A nanobody against a KilA-N DNA-binding domain-containing protein

A phenylalanine on one of the target's helices marks this binding site, along with nearby isoleucines and short stretches of strand. The target is a KilA-N DNA-binding domain-containing protein from unclassified Candidatus Omnitrophota, and the binder is a 113-residue nanobody.

Target sequence: MLREDKVIEKIIMKDGKLAISAKDLAGLYKVDESTVVGVIEQKENDFPADFAIKDRDGYFLTESGVAIMLSFLNSDYIAQVNIMALRIFRRIRELFSEYDNGLSAKMIELERKIDGSKDMTSKH

Starting binder: DVQLQASGGGSVQAGGSLRLSCVASQNLSRFFIVGWYRQVPGSQRERVALIDVQRIIYAGSVEGRFTISRDNAKNSIYLQMNNLKPEDSAVYYCRASRFVSYWGQGTQVTVSS

Structure prediction before any mutation:
Amino acid sequence: MLREDKVIEKIIMKDGKLAISAKDLAGLYKVDESTVVGVIEQKENDFPADFAIKDRDGYFLTESGVAIMLSFLNSDYIAQVNIMALRIFRRIRELFSEYDNGLSAKMIELERKIDGSKDMTSKH
Amino acid sequence: DVQLQASGGGSVQAGGSLRLSCVASQNLSRFFIVGWYRQVPGSQRERVALIDVQRIIYAGSVEGRFTISRDNAKNSIYLQMNNLKPEDSAVYYCRASRFVSYWGQGTQVTVSS
Repeated sequence: MLREDKVIEKIIMKDGKLAISAKDLAGLYKVDESTVVGVIEQKENDFPADFAIKDRDGYFLTESGVAIMLSFLNSDYIAQVNIMALRIFRRIRELFSEYDNGLSAKMIELERKIDGSKDMTSKH
Repeated sequence: DVQLQASGGGSVQAGGSLRLSCVASQNLSRFFIVGWYRQVPGSQRERVALIDVQRIIYAGSVEGRFTISRDNAKNSIYLQMNNLKPEDSAVYYCRASRFVSYWGQGTQVTVSS
């Protein structure tokens, strides 16, 4: 069963954007990395160039790249992975794209429920 | 667990430049927010520059003079400080956050008239 913490741990910042590596996404989809890379590279797909980032470490899909992936790789399982991933991308963007004051207050409240003492020094 | 090592501070005359560096012990790409803050004795730590998931934010007093950047290949966060003023004198702390915040130990910047 796919867990949110397994998806969350794969999300990173690449070139100022939230992203997930093609390798990690393929792992979540339970397909080979070449399947995901193939979608990006196949010219007939016209995969938007700004929906993926390529560097020395391989391909990384932006939120938009993950969203469009379902148009090319469509199974019930992959659809469930994508829905979870996109919800998590949205939540991260909401939590970390508000101006600093509002985000700090929400983070302090969440960390008090779990272990919130560390965030007290990160106030603006 | 996560350690941030700040460096590059020092003493300069007004109008001078400094470049602060902050090296992370973990892959920098894991952090959603990176930034630089500063503190003078007796005051609260204030935000100087910050990169979040959508934009770069500067304090009004430094906008146009300071530039924050991150270099994931070197696991480093930088602050280029140009046209320094005596009011910029402070201890500068780097920050990196995923769901909790980690702070560097600080580096002193002193700008003399």

All structures and binding changes here are computed by a model, not measured. Numbering runs sequentially along each chain and follows no antibody scheme.

The target's phenylalanine is F96. At the start, binder F32 and I33 in CDR1, V53 in CDR2 and F99 in CDR3 all rest against it. Mutations are always in the binder, and each candidate is built on and compared with the baseline, the best design so far.

1. The first candidate carries F31L, I33R, I56T and V100S. Binder F31 grazes target M13 and I33 rests on target F96, while the other positions have no lasting contact. Predicted binding is about indistinguishable from the baseline, which stays. R33 keeps the F96 contact and adds a hydrogen bond to its backbone. The pose shifts, bringing binder F32 onto target I12 and moving binder F99 from target F96 to I92, so gains and losses may cancel.

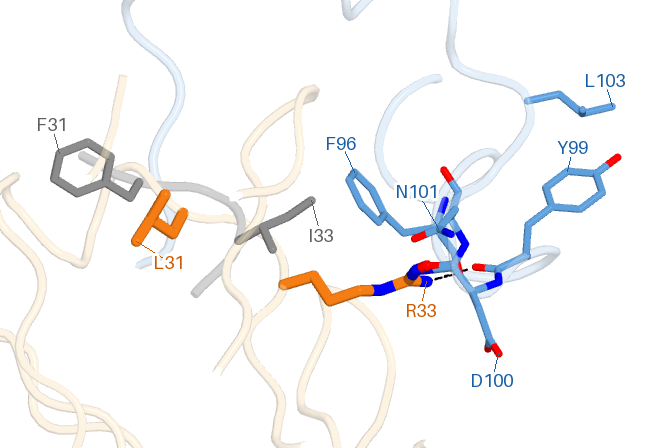
I33R and F31L near target F96, Y99 and D100, with old side chains gray, new ones orange and target residues blue. These views use one predicted model apiece and draw its polar contacts as dashes; a bond that most other predictions lack is treated as absent in the text.

2. Next come S29W, F32Y, R95K and S101R. Binder S29 touches target I12 and pairs backbones with M13, while binder F32 sits among target I11, L18, I92 and F96. The model classifies this candidate as strongly affinity-reducing and cannot place it reliably. Tyrosine's hydroxyl may suit that hydrophobic patch poorly, or tryptophan may crowd the strand.

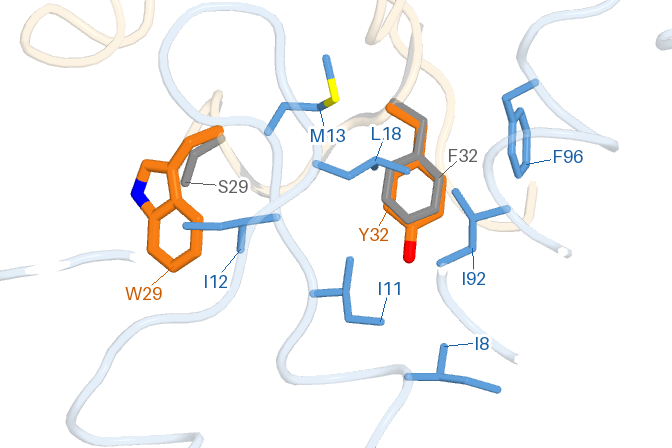
F32Y and S29W laid onto the earlier pose, beside target I12, M13, L18 and F96.

3. F32L, D52T and R95F change the same binder ring, an aspartate touching target S97, and an arginine with no steady partner. The model suggests that they leave affinity far lower than before. No dependable pose emerges, but leucine plausibly fills the patch less well than phenylalanine.

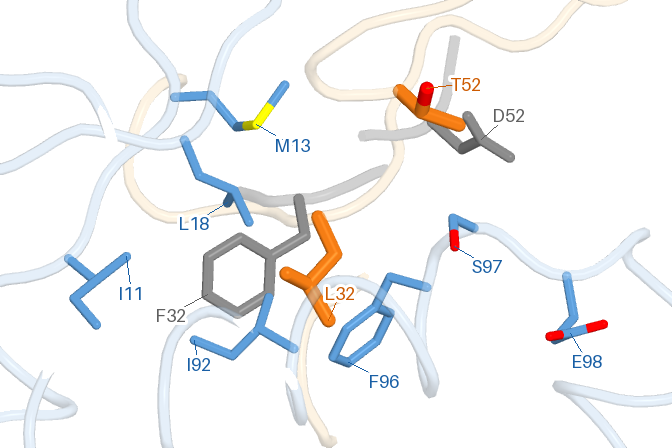
F32L and D52T laid onto the earlier pose, near target L18, I92, F96 and S97.

4. This candidate combines F31L, D52G and V100D. Binder F31 brushes target M13, and binder D52 lies against target S97. Its predicted affinity comes out behind the baseline's, and its placement is uncertain. Glycine is a reasonable suspect, since it removes a contacting side chain and may loosen CDR2.

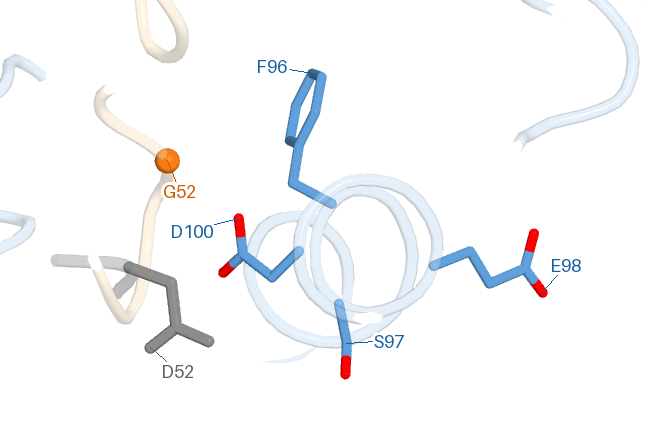
D52G beside target F96, S97, E98 and D100.

5. F32M and R98M replace the binder's ring in the hydrophobic patch and an arginine that hydrogen-bonds to the backbone of target I8 and I11. The prediction flags a large affinity loss, with no trustworthy pose. Methionine offers neither a flat ring nor side-chain hydrogen-bond donors, so either change could be responsible.

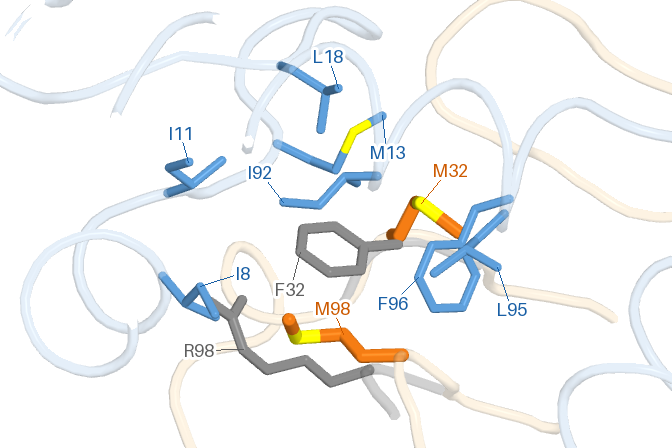
F32M and R98M laid onto the earlier pose, near target I8, I11, I92 and F96.

6. I33L and D52Y alter binder residues touching target F96 and S97, respectively. The computed verdict is a severely impaired binder. Its contacts cannot be assigned, though tyrosine may be too bulky so close to the helix.

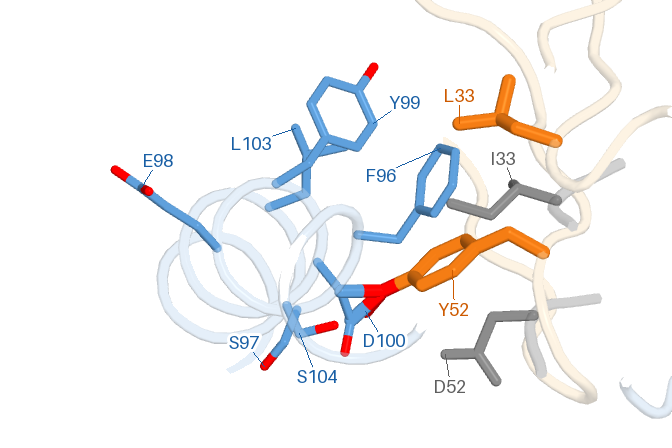
D52Y and I33L near target F96, S97, Y99 and D100.

7. Consider S29V, L50H, Q54D and V100R. Binder S29 lies along target I12 and M13, binder Q54 touches target S97, and the others lack steady contacts. The candidate is predicted to bind much more loosely, and it finds no convincing pose. Branched valine might disturb the backbone pairing, or aspartate might be too short at position 54.

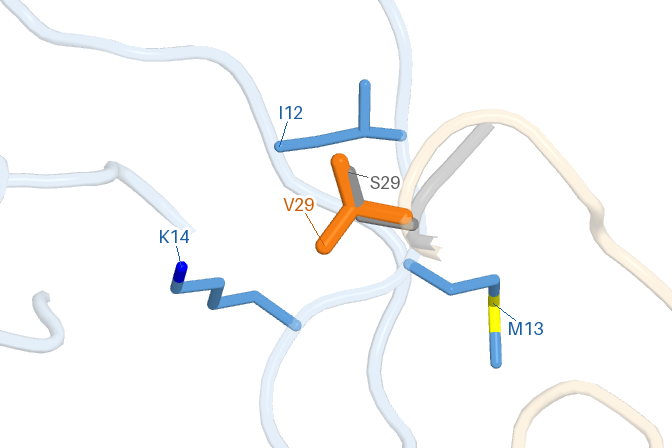
S29V laid onto the earlier pose, beside target I12, M13 and K14.

8. I33R and S97T change a binder residue resting on target F96 and a CDR3 serine with no lasting contact. The model classifies the pair as affinity-enhancing, and it becomes the baseline. Both new side chains touch F96, and R33 forms a salt bridge with target D100. In the shifted pose, binder F32 reaches target I12, binder R47 meets target Y99, and binder Q54 hydrogen-bonds to the backbone of target R93, while binder F99 leaves F96. Threonine's extra methyl may improve packing around the ring. I33R brings no net gain in candidate 1, but neither mutation is tested alone.

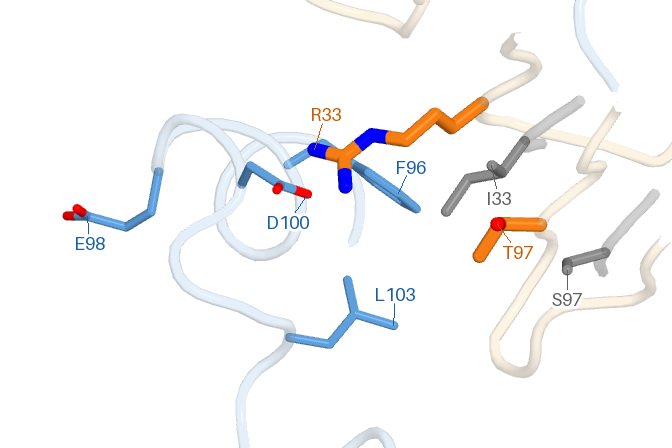
I33R and S97T near target F96, E98, D100 and L103.

9. The next mutations are D52T, Q54E and V100D. Binder D52 now touches target F96, Q54 bonds to the backbone of target R93, and V100 grazes target E111. The model suggests higher affinity than before, so all three are carried forward. Binder E54 forms a salt bridge with target R93 and pairs backbones with target G16. Binder T52 makes only glancing contacts, and binder D100 has no steady partner. The pose shifts, restoring the starting design's hydrogen bond from binder R30 to the backbone of target E9 and dropping contacts with target Y99 and M107. Glutamate's charge and reach offer a plausible explanation, though not an isolated one.

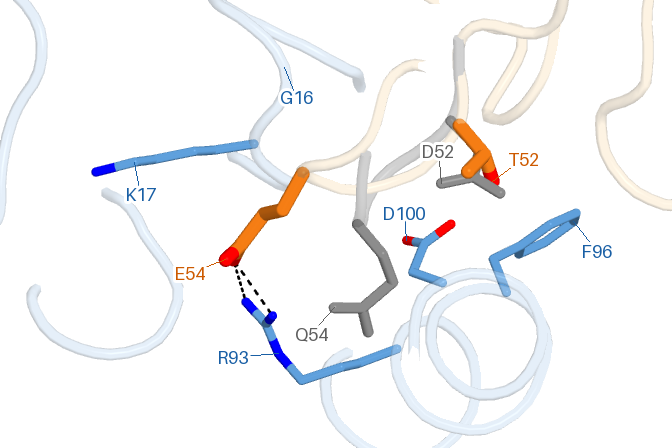
Q54E and D52T near target G16, R93 and F96, with the old binder laid onto the new pose.

10. This candidate carries R30H, R33Q, V53H and R95H. Besides the bond from R30 to target E9, the baseline has binder R33 on target F96 and binder V53 on target L18 and F96. Binder R33 and R95 now form salt bridges with target E111, and R95 also with target D115. Predicted affinity comes out far behind, with no settled pose. Removing three arginines and putting a polar ring in valine's hydrophobic place could both contribute.

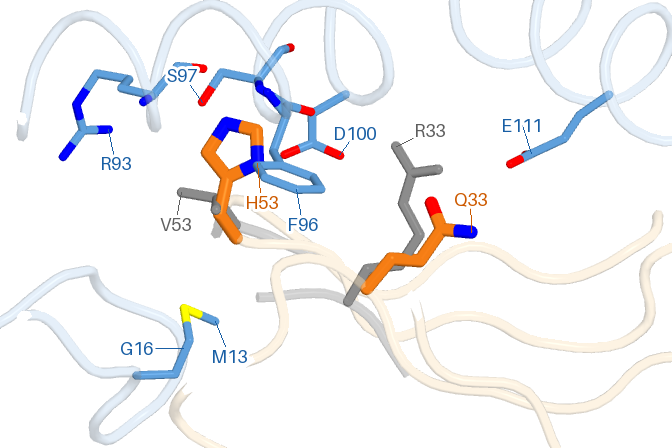
V53H and R33Q laid onto the earlier pose, near target M13, R93, F96 and E111.

11. R33Q and T52S alter the binder arginine touching target F96 and E111, and the threonine skimming target M13, G16, F96 and D100. The prediction flags a large affinity loss. Binder Q33 now bonds to the backbone of target I11, and S52 brushes target I8. Binder E54 loses its pairing with target G16, and binder F99 leaves target I92. This repositioning may matter more than any single lost contact.

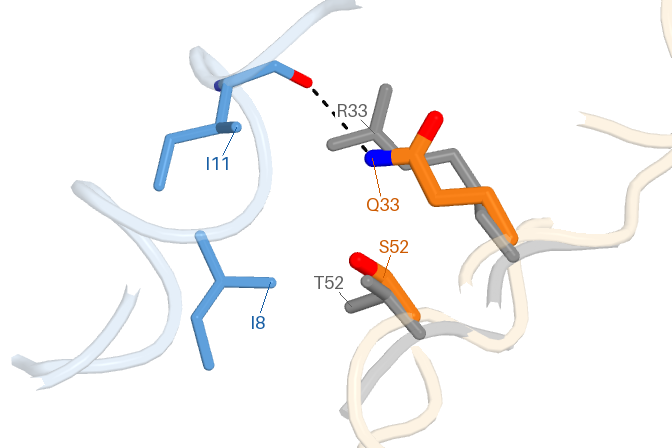
R33Q and T52S near target I8 and I11, with the old binder laid onto the new pose.

12. F32R and V53L change binder residues that share target L18 and F96, with F32 also reaching target I11, I12, M13 and I92. The computed verdict is a greatly impaired binder that cannot be placed with confidence. Burying a charge among these nonpolar side chains is probably costly, and leucine may add crowding.

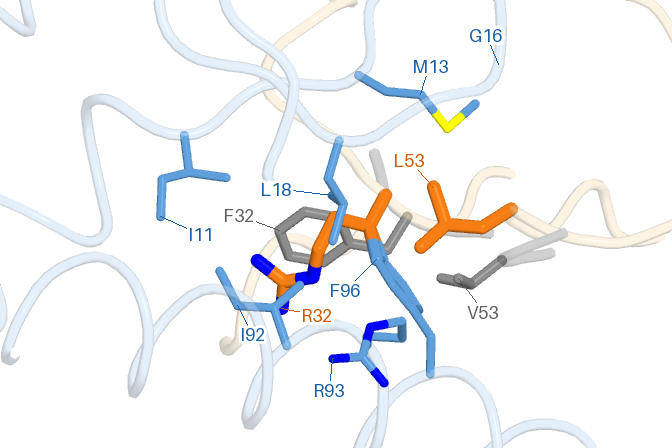
F32R and V53L among target I11, M13, L18, I92 and F96.

13. Now take R30Y, R33Q, T52D and E54L. The binder arginines contact target E9, F96 and E111, T52 touches the site lightly, and E54 holds target G16 and R93. Binding is expected to be far looser than the baseline's, and the pose is unresolved. Leucine cannot form the salt bridge to R93, which is one of several possible costs.

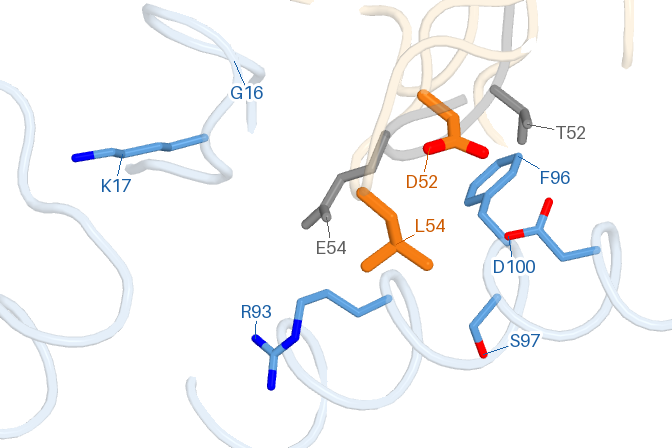
E54L and T52D near target G16, K17, R93 and F96.

14. F32L, R55L and R98V replace the binder's ring in the patch, an arginine against target D100, and the arginine bonded to target I8 and I11. The model classifies them as strongly affinity-reducing and gives no reliable geometry. Poorer filling of the patch and lost hydrogen bonds are both plausible causes.

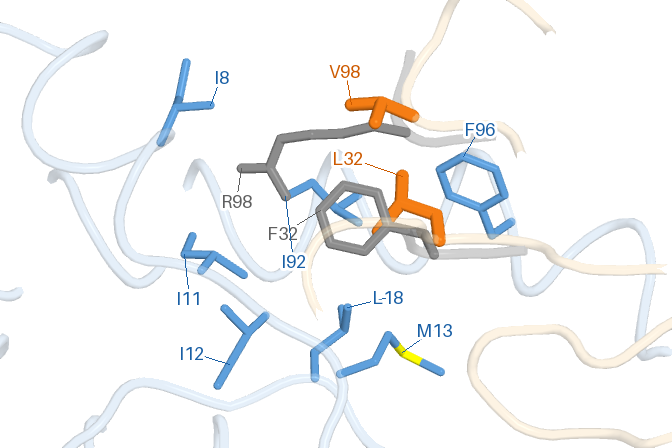
F32L and R98V laid onto the earlier pose, near target I8, I11, L18 and F96.

15. R33I restores the starting residue where the binder meets target F96 and E111, and R98V changes the partner of target I8 and I11. The model suggests far lower affinity than before, without a clear pose. Binder F32 is intact here and I33 is compatible with the starting interface, so suspicion falls mainly on losing R98.

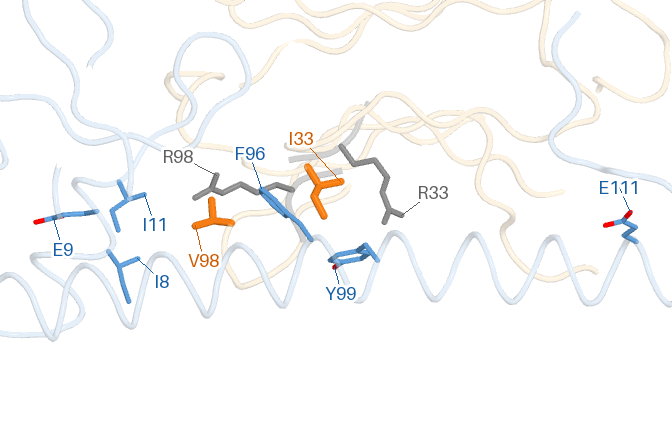
R33I and R98V near target I8, I11, F96 and E111.

16. F32V and R98L put aliphatic side chains where the binder meets the hydrophobic patch and the backbone of target I8 and I11. Predicted affinity comes out far behind the baseline's, and placement is again doubtful. Valine is probably too small for the patch, and leucine's side chain cannot donate hydrogen bonds.

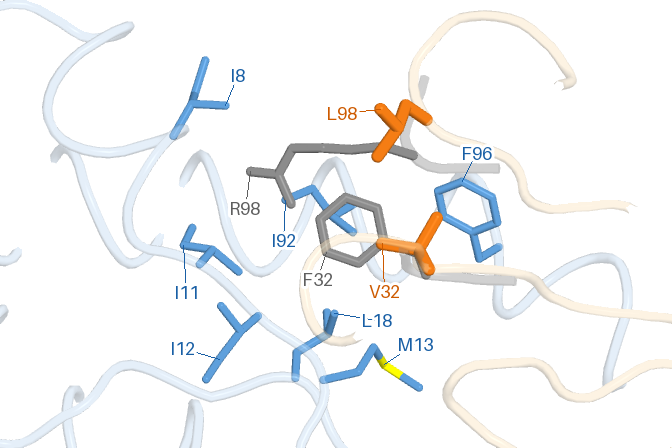
F32V and R98L laid onto the earlier pose, near target I8, I11, I92 and F96.

17. R30E and R55L replace binder arginines that contact the backbone of target E9 and lie against target D100, respectively. The prediction flags a steep affinity loss. In a shifted pose, E30 only grazes target I12, L55 only brushes target S97, and binder F99 leaves target I92. Losing positive charge near acidic target residues may be the cause.

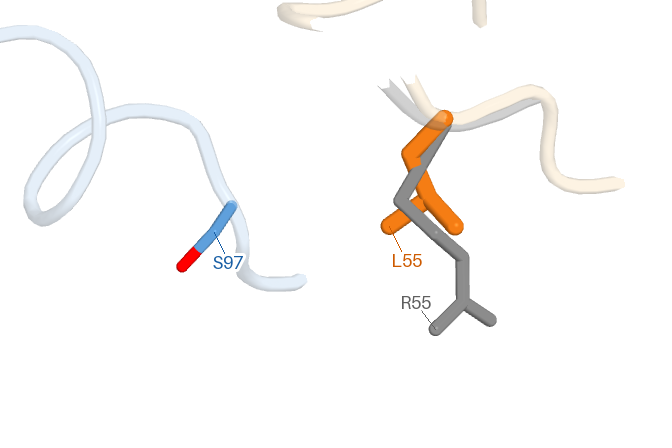
R55L beside target S97, with the old binder laid onto the new pose.

18. This candidate combines S29E, R33S, L50I and S101T. Binder S29 lies along target I12 and M13, R33 contacts target F96 and E111, and the others have no steady partners. The computed verdict is an improved binder, and it becomes the baseline. E29 keeps the strand contacts and adds a salt bridge with target K14, which may outweigh the like charge of nearby target D55. S33 still touches F96 but has no salt bridge, so arginine appears dispensable there in this combination. The pose shifts, and binder F99 leaves target I92. No single mutation can take the credit.

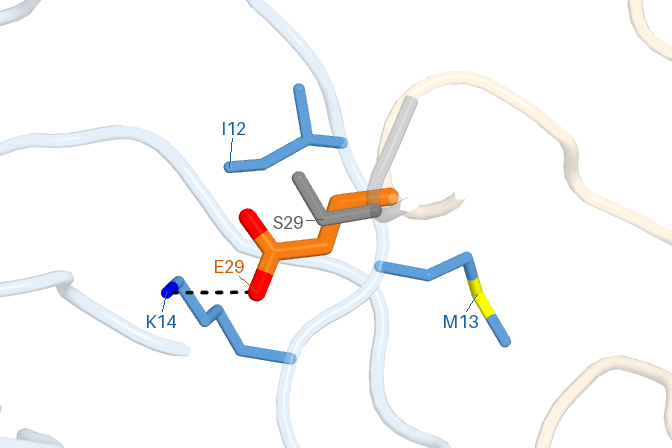
S29E beside target I12, M13 and K14, with the old binder laid onto the new pose.

Candidate 18 is the best design overall, carrying S29E, I33S, L50I, D52T, Q54E, S97T, V100D and S101T relative to the start. It is predicted to bind far better than the starting nanobody, with moderate confidence in the modelled interface.

Final binder: DVQLQASGGGSVQAGGSLRLSCVASQNLERFFSVGWYRQVPGSQRERVAIITVERIIYAGSVEGRFTISRDNAKNSIYLQMNNLKPEDSAVYYCRATRFDTYWGQGTQVTVSS

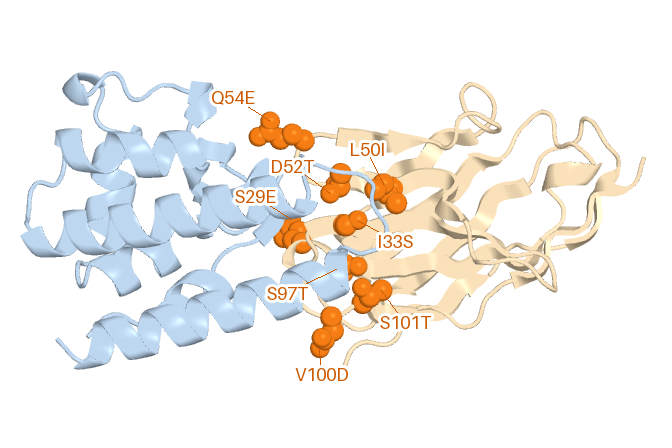
The final complex, with the target pale blue, the binder pale orange and side chains that differ from the start as orange spheres.

The predictions favor a hydrophobic center, with binder F32 against target I11, M13, L18, I92 and F96, binder V53 against target M13 and L18, and binder F99 on target I8. Around target F96, the best design uses small hydroxyl-bearing residues at binder positions 33, 52 and 97. At the rim, the predictions favor glutamates at binder positions 29 and 54, which face target K14 and R93 while their backbones pair with target M13 and G16. They also favor keeping binder R30 and R98, which hydrogen-bond to the target backbone at I8, E9 and I11.

The predictions argue most consistently against replacing binder F32 or R98. They also disfavor candidates that change binder R30, V53 or R55, or that put glutamine at 33, glycine or tyrosine at 52, or aspartate or leucine at 54. Every candidate carries several mutations, so these preferences are inferred from combinations.